# Designing a minibinder against a nematode F-box associated domain

The target is an F-box associated domain-containing protein from Caenorhabditis remanei, and the sequence used may represent just one of its domains.

Target sequence: MEIDCKSVVLRKNLIWDMKWNVFLQKWIAMETNQNLEYLELDHRELNVFRHRVLYGIPHEVVDEGVKRVLKIRSDATQEIRGGIDIKRIDGKTATFFEYRTTRIQFLAMSVH

The site lies mostly near the target's N-terminus. A strand runs from K6 to R11, with a loop containing M1, I3 and C5 before it and another containing K12, L14, I15 and W16 after it. The helical K19 and the more distant R73 and S74 complete a surface that mixes hydrophobic side chains with positive charges.

The starting binder has 68 residues: DEEELYDLVEELADKEEEKDSSGKIRGILLAYNEKGYYLFYIDSDGNQYQIASAVTLEEIKKKIKKLL

Computed backbone of the complex, before any changes:
Amino acid sequence: MEIDCKSVVLRKNLIWDMKWNVFLQKWIAMETNQNLEYLELDHRELNVFRHRVLYGIPHEVVDEGVKRVLKIRSDATQEIRGGIDIKRIDGKTATFFEYRTTRIQFLAMSVH
Amino acid sequence: DEEELYDLVEELADKEEEKDSSGKIRGILLAYNEKGYYLFYIDSDGNQYQIASAVTLEEIKKKIKKLL
């Protein structure tokens, strides 16, 4: 997946875990999607995502007591507790967190 | 305004899931930047197939409604 967009929302897709792993490795290396700031993924749990998608990718599980204000949809912001961080080679951080609207729950990634 | 866009994307995704006679679910990807809005089918391998694009929010909403 390669597009020159800041925000991406994916719905009702079953992209294989290996494809997400490759997607993230390319993003970390700045090979693709360099302008990406926000991504909504499928509706999976954060711990499942960590074990199945982040294999071989250095990451930090952030303590639930840590609060950060992160960019979400439409350049809005939200206070997020914890999450999982990965680092891009230029020093930018992507934080994965569970995000819920009134009707659905999904996994989101915010770049800061 | 944008809430309606996300609702329309959810409806389109539901419709595409129902139509997949091969049992292969195709997702809907909405992306945007300063140039506009882009709508894609995306498969389990991550291949993108552009369905529509528009410069404005109202235009992309209209195009999605036509697909429903």

Its first strand pairs with the target's strand through backbone hydrogen bonds from binder I28, L30 and Y32. Its first helix lies against target V9, R11, K12 and R73, while its second and third strands reach the target's N-terminal loop.

All structures and binding effects here are computed rather than measured, and the predictions may be mistaken. Each mutant is made from, and compared with, the best design so far, called the template.

## Q48R

What happens when a glutamine in the binder's third strand becomes arginine? Predicted affinity decreases, and the template stays. Binder Q48 rests against target M1, whereas the mutant cannot be placed on the target with confidence. A positive charge may suit the methionine's surroundings poorly, but without a reliable structure that is a guess.

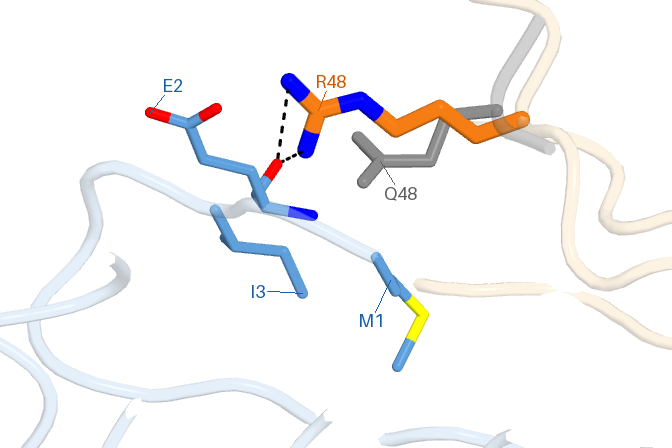
Q48R beside target M1, E2 and I3, with the old side chain in gray, the new one in orange and target residues in blue. Only one of the repeated predictions is pictured each time, with dashes for its possible hydrogen bonds; the text goes by what most predictions agree on, which may be fewer bonds.

## E17Y

How does tyrosine compare with glutamate in the binder's first helix? With E17Y, predicted affinity increases greatly, and the mutant becomes the template.

Binder E17 only grazes target K12, and Y17 has no lasting contact with the target, so direct contacts do not explain the gain. Elsewhere, binder A31, Y32 and Q48 gain packing against target V8, K6 and I3, respectively. The replacement may help the whole binder settle into the site.

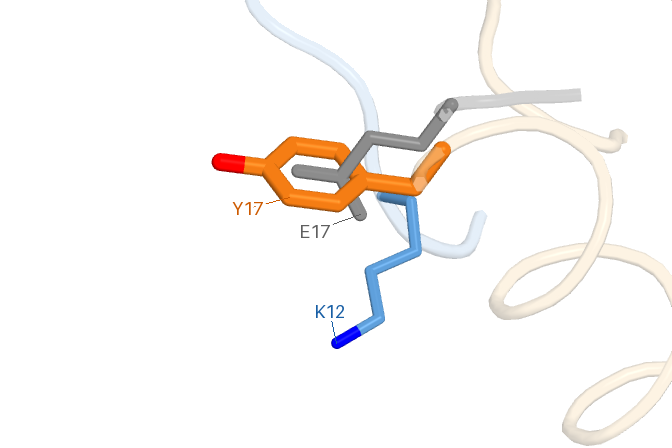
E17Y with target K12.

## S44K

What does a lysine do in place of the serine in the loop after the binder's second strand? By the model, this mutant is far less likely to bind, so it is dropped.

Binder S44 lies against target L14, while K44 merely brushes target K19. Binder A31 also loses target V8, and binder I42 loses target M1 and L10. The spread of these losses suggests that, on this template, the lysine shifts the binder off several hydrophobic contacts.

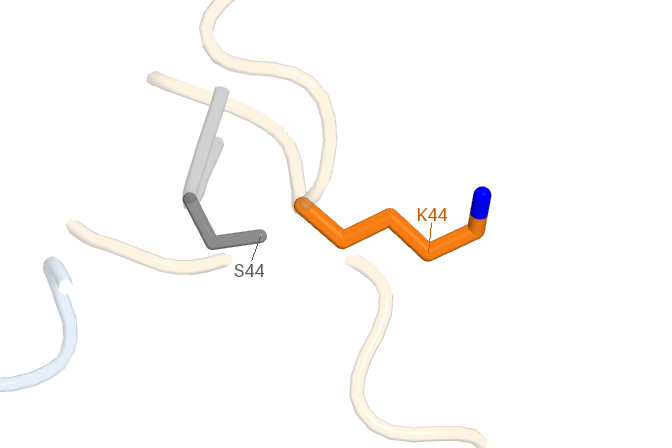
S44K, with the old binder laid onto the new pose and no target residue near enough to draw.

## A13P, L29V and A31F

What follows from proline in the first helix, together with valine and phenylalanine in the first strand? Predicted affinity decreases sharply, and the template is unchanged.

In the template, binder A13 sits against target R11 and K12, binder L29 against M1, I3, V8 and L10, and binder A31 against C5 and V8. The mutant has no dependable modelled pose. Proline disrupts helices, valine has less reach than leucine, and phenylalanine needs much more room than alanine. Any of these could be responsible.

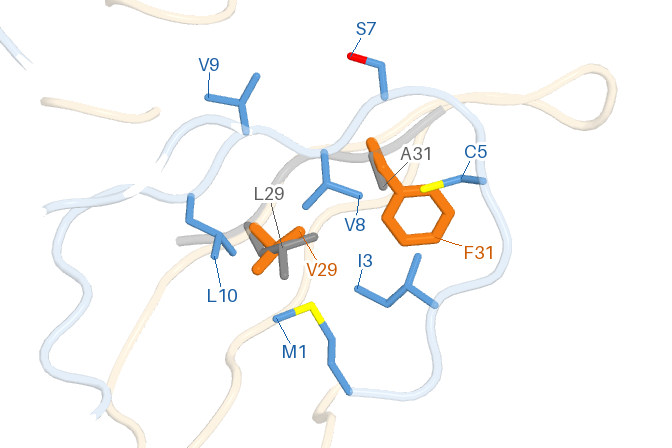
A31F and L29V with target M1, I3, C5 and S7 through L10.

## S44K and G46T

What if the loop lysine is paired with a threonine in the third strand? The pair is less likely to bind, by the model, and is not kept.

Binder K44 again gives up the serine's contact with target L14, and binder I25 loses L14 too, although binder R26 picks it up. Where binder G46 scarcely reaches target M1 and I15, T46 packs against both and hydrogen-bonds to the M1 backbone. The setback is smaller than with S44K alone on the same template, which suggests that threonine makes up part of the loss.

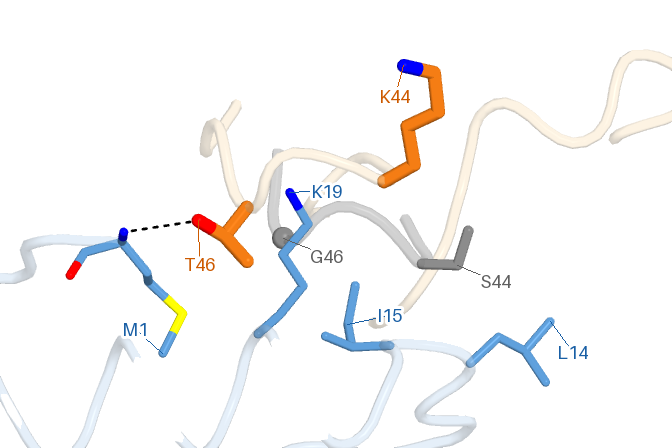
S44K and G46T with target M1, L14, I15 and K19.

## I25V, L30Y and N33R

How does the binder fare with valine in the loop before its first strand, plus tyrosine and arginine within that strand? Predicted affinity decreases steeply, leaving the template in place.

Locally, little looks amiss. Binder V25 retains target L14, binder Y30 keeps its backbone bond to target V9 and adds packing there, and binder R33 keeps target D4 and C5 while bonding to the I3 backbone. However, binder A31 loses target V8, binder Y38 loses C5, and binder Y32 loses its bond to the S74 backbone. Arginine near target K6 might be unfavorable, but its effect cannot be separated from the others.

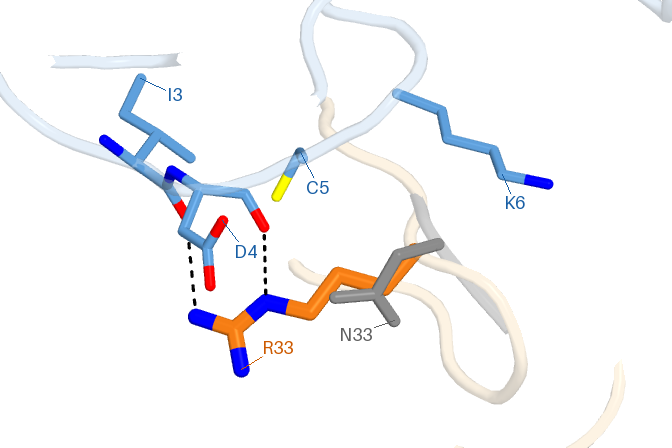
N33R with target I3, D4, C5 and K6.

## N33D

What about aspartate at that same strand position? Predicted affinity increases, and N33D is carried forward.

Binder N33 hydrogen-bonds to the backbone of target D4 and touches C5. D33 gives up that bond and lies against target C5 and K6, while neighboring binder E34 gains a salt bridge to K6. Binder Y6 also bonds to target S74. These gains come despite binder Y32 losing its hold on K6 and binder A31 losing target V8. A short acidic side chain plausibly complements the target's lysine.

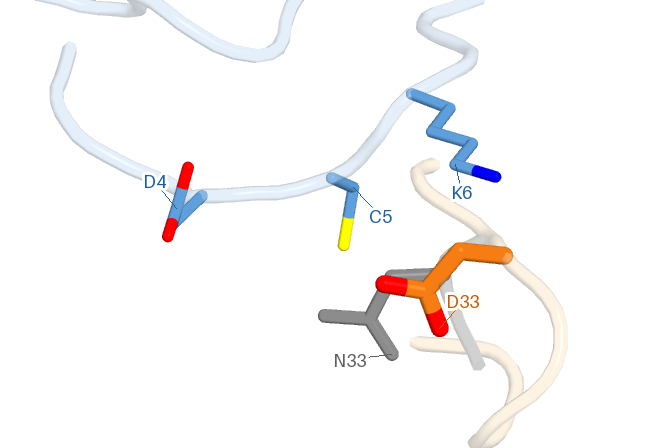
N33D with target D4, C5 and K6.

## Y32W and G46T

What comes of tryptophan in the first strand together with threonine in the third? By the model, the mutant is more likely to bind, and it takes over as the template.

Binder Y32 pairs with and packs against target S7, and bonds to the S74 backbone. W32 lacks that last bond, but pairs with both target K6 and S7 and spreads across S7, V8 and V9. Binder T46 meets target M1, I15 and K19, where glycine hardly touches M1, although binder S44 loses a backbone bond to target W16. Both larger side chains cover more of the target, so either or both may be helping.

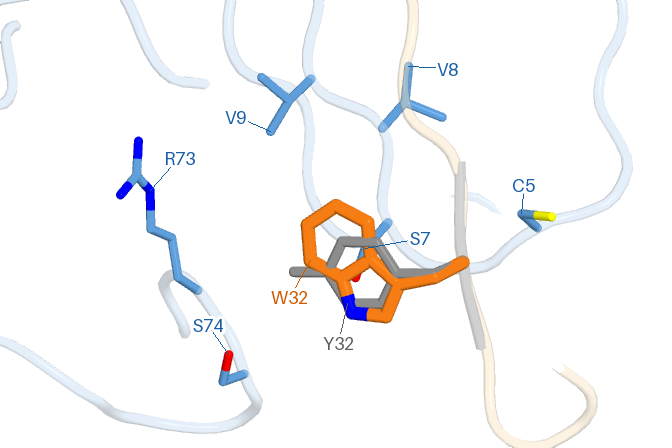
Y32W with target C5, S7, V8, V9, R73 and S74.

## E10N, L29E and L30M

What is the effect of asparagine in the first helix, with glutamate and methionine in the first strand? This mutant is much less likely to bind, by the model, and is set aside.

No trustworthy pose emerges, so only the old contacts can guide us. Binder E10 forms a salt bridge with target R11, which neutral asparagine cannot make. L29E puts a charge where the binder faces target M1, I3, V8 and L10, all hydrophobic. Methionine could in principle preserve binder L30's backbone bond to target V9, making the other two replacements likelier suspects.

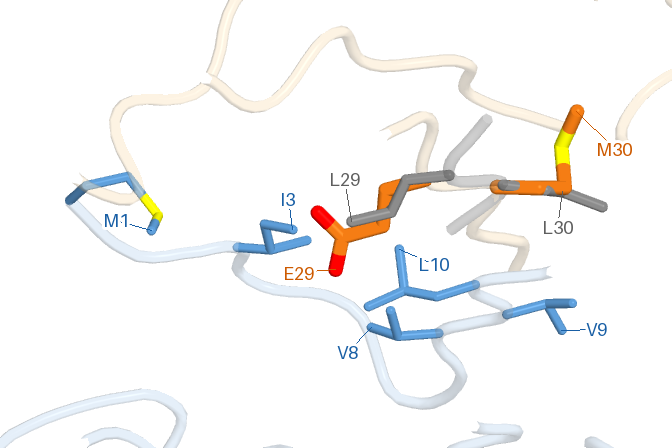
L29E and L30M with target M1, I3, V8, V9 and L10.

## Y6L, E10D and R26G

What happens with three smaller residues, two in the first helix and one in the first strand? Predicted affinity increases, and all three enter the template.

Binder L6 loses the tyrosine's hydrogen bond to target S74 but packs against V9 as well as R73. Binder D10 keeps the salt bridge to target R11 and adds packing. Binder R26 only skims target K12, whereas G26 makes a backbone bond with target L14, extending the strand pairing. Binder Y17 now reaches L14 too, as binder I25 lets go of it. A closer fit is a reasonable inference, though no one replacement can take the credit.

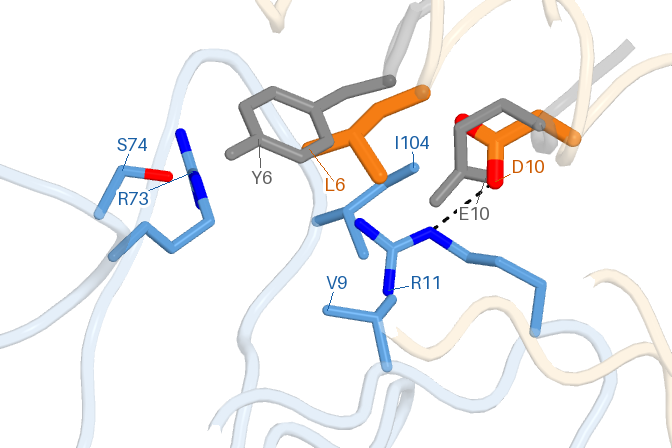
Y6L and E10D with target V9, R11, R73, S74 and I104.

## K62E

Does reversing a charge in the binder's second helix matter? Predicted affinity is essentially unchanged, and the template keeps K62. Neither side chain makes steady contact with the target. A salt bridge appears between binder E3 and target R73, but brings no evident advantage.

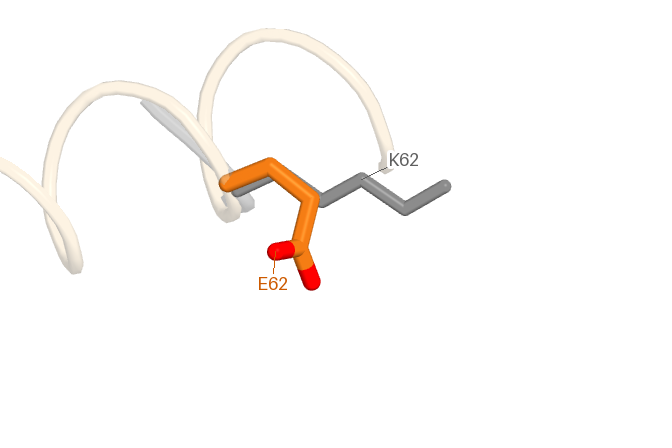
K62E, with no target residue close enough to be drawn.

## S44K

How does the loop lysine behave on the present template? Predicted affinity holds about level, so serine stays. Here binder S44 only brushes target K19, and K44 packs against target L14. Earlier, this same replacement cost the binder that contact, so its effect appears to depend on the surrounding residues.

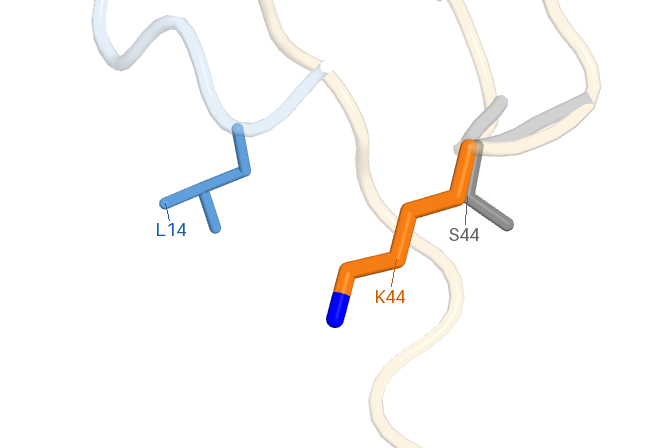
S44K with target L14.

## L6I, D33E and D43F

What results from isoleucine in the first helix, glutamate in the first strand and phenylalanine in the second? Predicted affinity decreases, and none is retained.

Binder I6 touches target V9 and R73 just as leucine does, and binder position 43 hardly reaches target I15 with either side chain. The longer E33 loses binder D33's packing against target K6. Binder Y17 and G26 also release target L14, and binder Q48 loses a bond to the backbone of target E2. Loosening at both ends of the paired strand may explain the result.

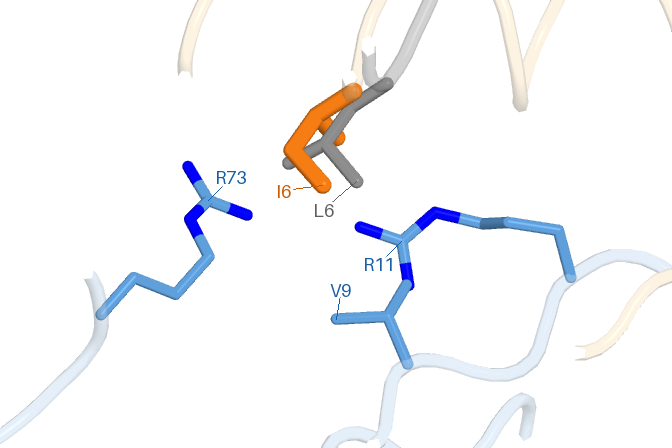
L6I with target V9, R11 and R73.

## E2K, D14G and L29D

How do lysine and glycine in the first helix combine with aspartate in the first strand? The mutant is far less likely to bind, by the model, and the template stands.

Binder K2 still touches target S74 but lacks the glutamate's hydrogen bond. D14G removes the binder's salt bridge to target K12 and may weaken the helix. Binder D29 keeps only target L10 out of leucine's I3, V8 and L10, and binder Y17 and G26 lose target L14. A charge in that hydrophobic patch is probably costly, though it is not tested alone.

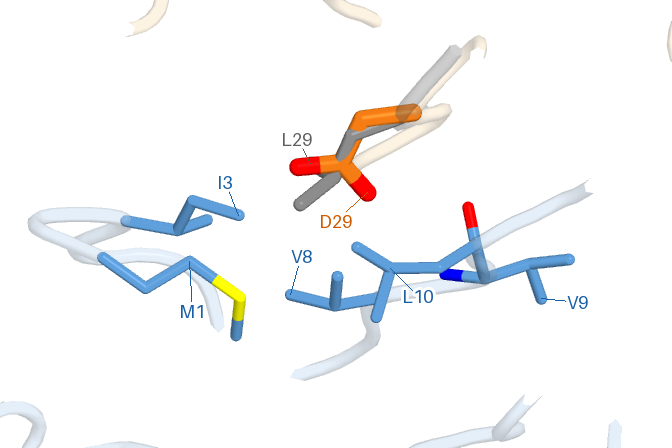
L29D with target M1, I3, V8, V9 and L10.

## E2M, I25F and S44K

What if methionine in the first helix accompanies phenylalanine and lysine in two loops? Predicted affinity increases, making this the new template.

Binder M2 gives up the hydrogen bond to target S74, which binder W32 loses as well. In exchange, binder F25 packs against target K12, where isoleucine only grazes L14, and binder K44 lies against target L14 and W16. Lysine's long hydrocarbon stem can serve as a packing surface in both pairings. Since S44K alone makes little difference on the same template, the gain seems to require at least one of its companions.

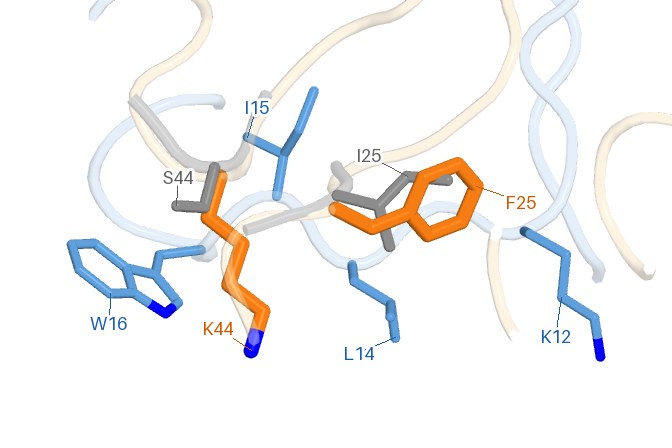
S44K and I25F with target K12, L14, I15 and W16.

## G27F, W32L and D33L

What do a phenylalanine and two leucines in the first strand achieve? There is a large decrease in predicted affinity, and the template is kept.

Binder G27 is barely in contact, while F27 reaches target M1, L10, N13, I15 and W20. Yet binder I42 loses M1 and I15, perhaps displaced by the ring. Binder L32 loses the tryptophan's backbone bond to target K6 and its packing on V9. Binder L33 also loses K6, and binder Y38 loses target C5. New contacts at one position need not repay losses around it.

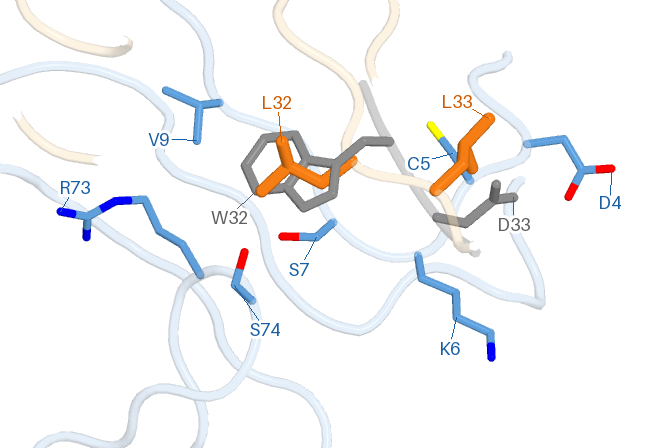
W32L and D33L with target D4 through S7, V9, R73 and S74.

## K44R

Does arginine differ from lysine in the binder's loop? By the model, it is about equally likely to bind, so lysine remains. Both side chains rest against target L14 and W16, suggesting that their shared long stem matters more than the kind of charged tip.

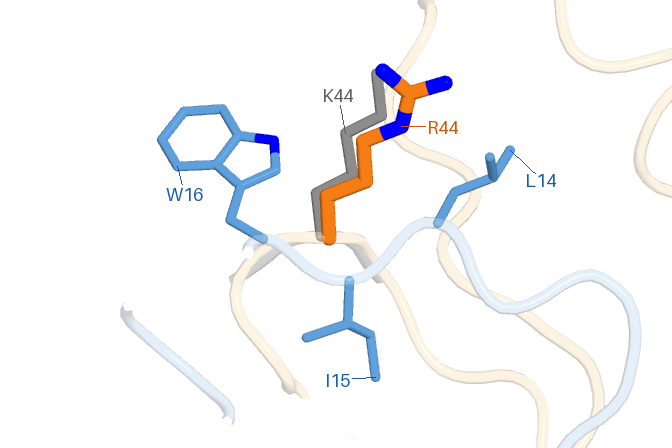
K44R with target L14, I15 and W16.

## The best design

The best design carries E2M, Y6L, E10D, E17Y, I25F, R26G, Y32W, N33D, S44K and G46T. Its predicted affinity is far higher than that of the starting binder, and its interface is modelled with confidence.

Final sequence: DMEELLDLVDELADKEYEKDSSGKFGGILLAWDEKGYYLFYIDKDTNQYQIASAVTLEEIKKKIKKLL

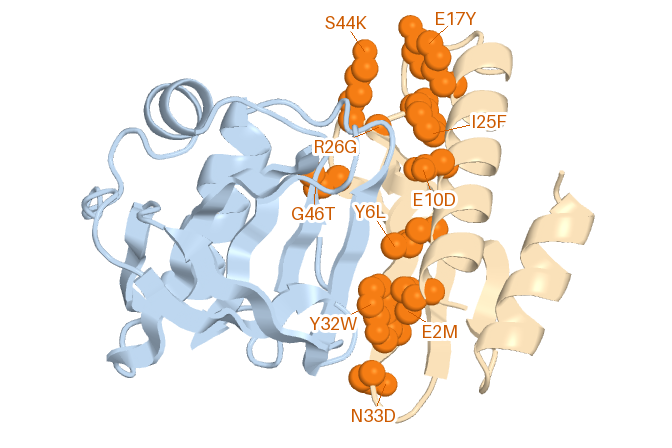
The whole final complex, with the target in pale blue, the binder in pale orange and side chains that differ from the start as orange spheres.

## What this target wants from a binder

The predictions favor a paired strand, with binder G26, I28, L30 and W32 making backbone bonds to target L14, R11, V9 and K6/S7. They favor leucine at binder 29 against target I3, V8 and L10, small residues at binder 13, 27 and 31, and a broad aromatic ring at binder 32. Binder Y38, F40, I42 and T46 cover target C5, I3, M1 and I15.

They also favor acids facing the target's positive charges: binder D10 at R11, D14 at K12, and D33 and E34 at K6. Around the edges, binder L6, Y17 and F25 add packing, while a long basic residue at binder 44 suits only some templates.

The modelled results argue against arginine at binder 48 and, less directly, against shortening or charging L29, removing the helix's salt bridges, putting proline in that helix, or crowding positions 27 and 31. Those latter warnings come from combined replacements, so the cost of each alone remains uncertain.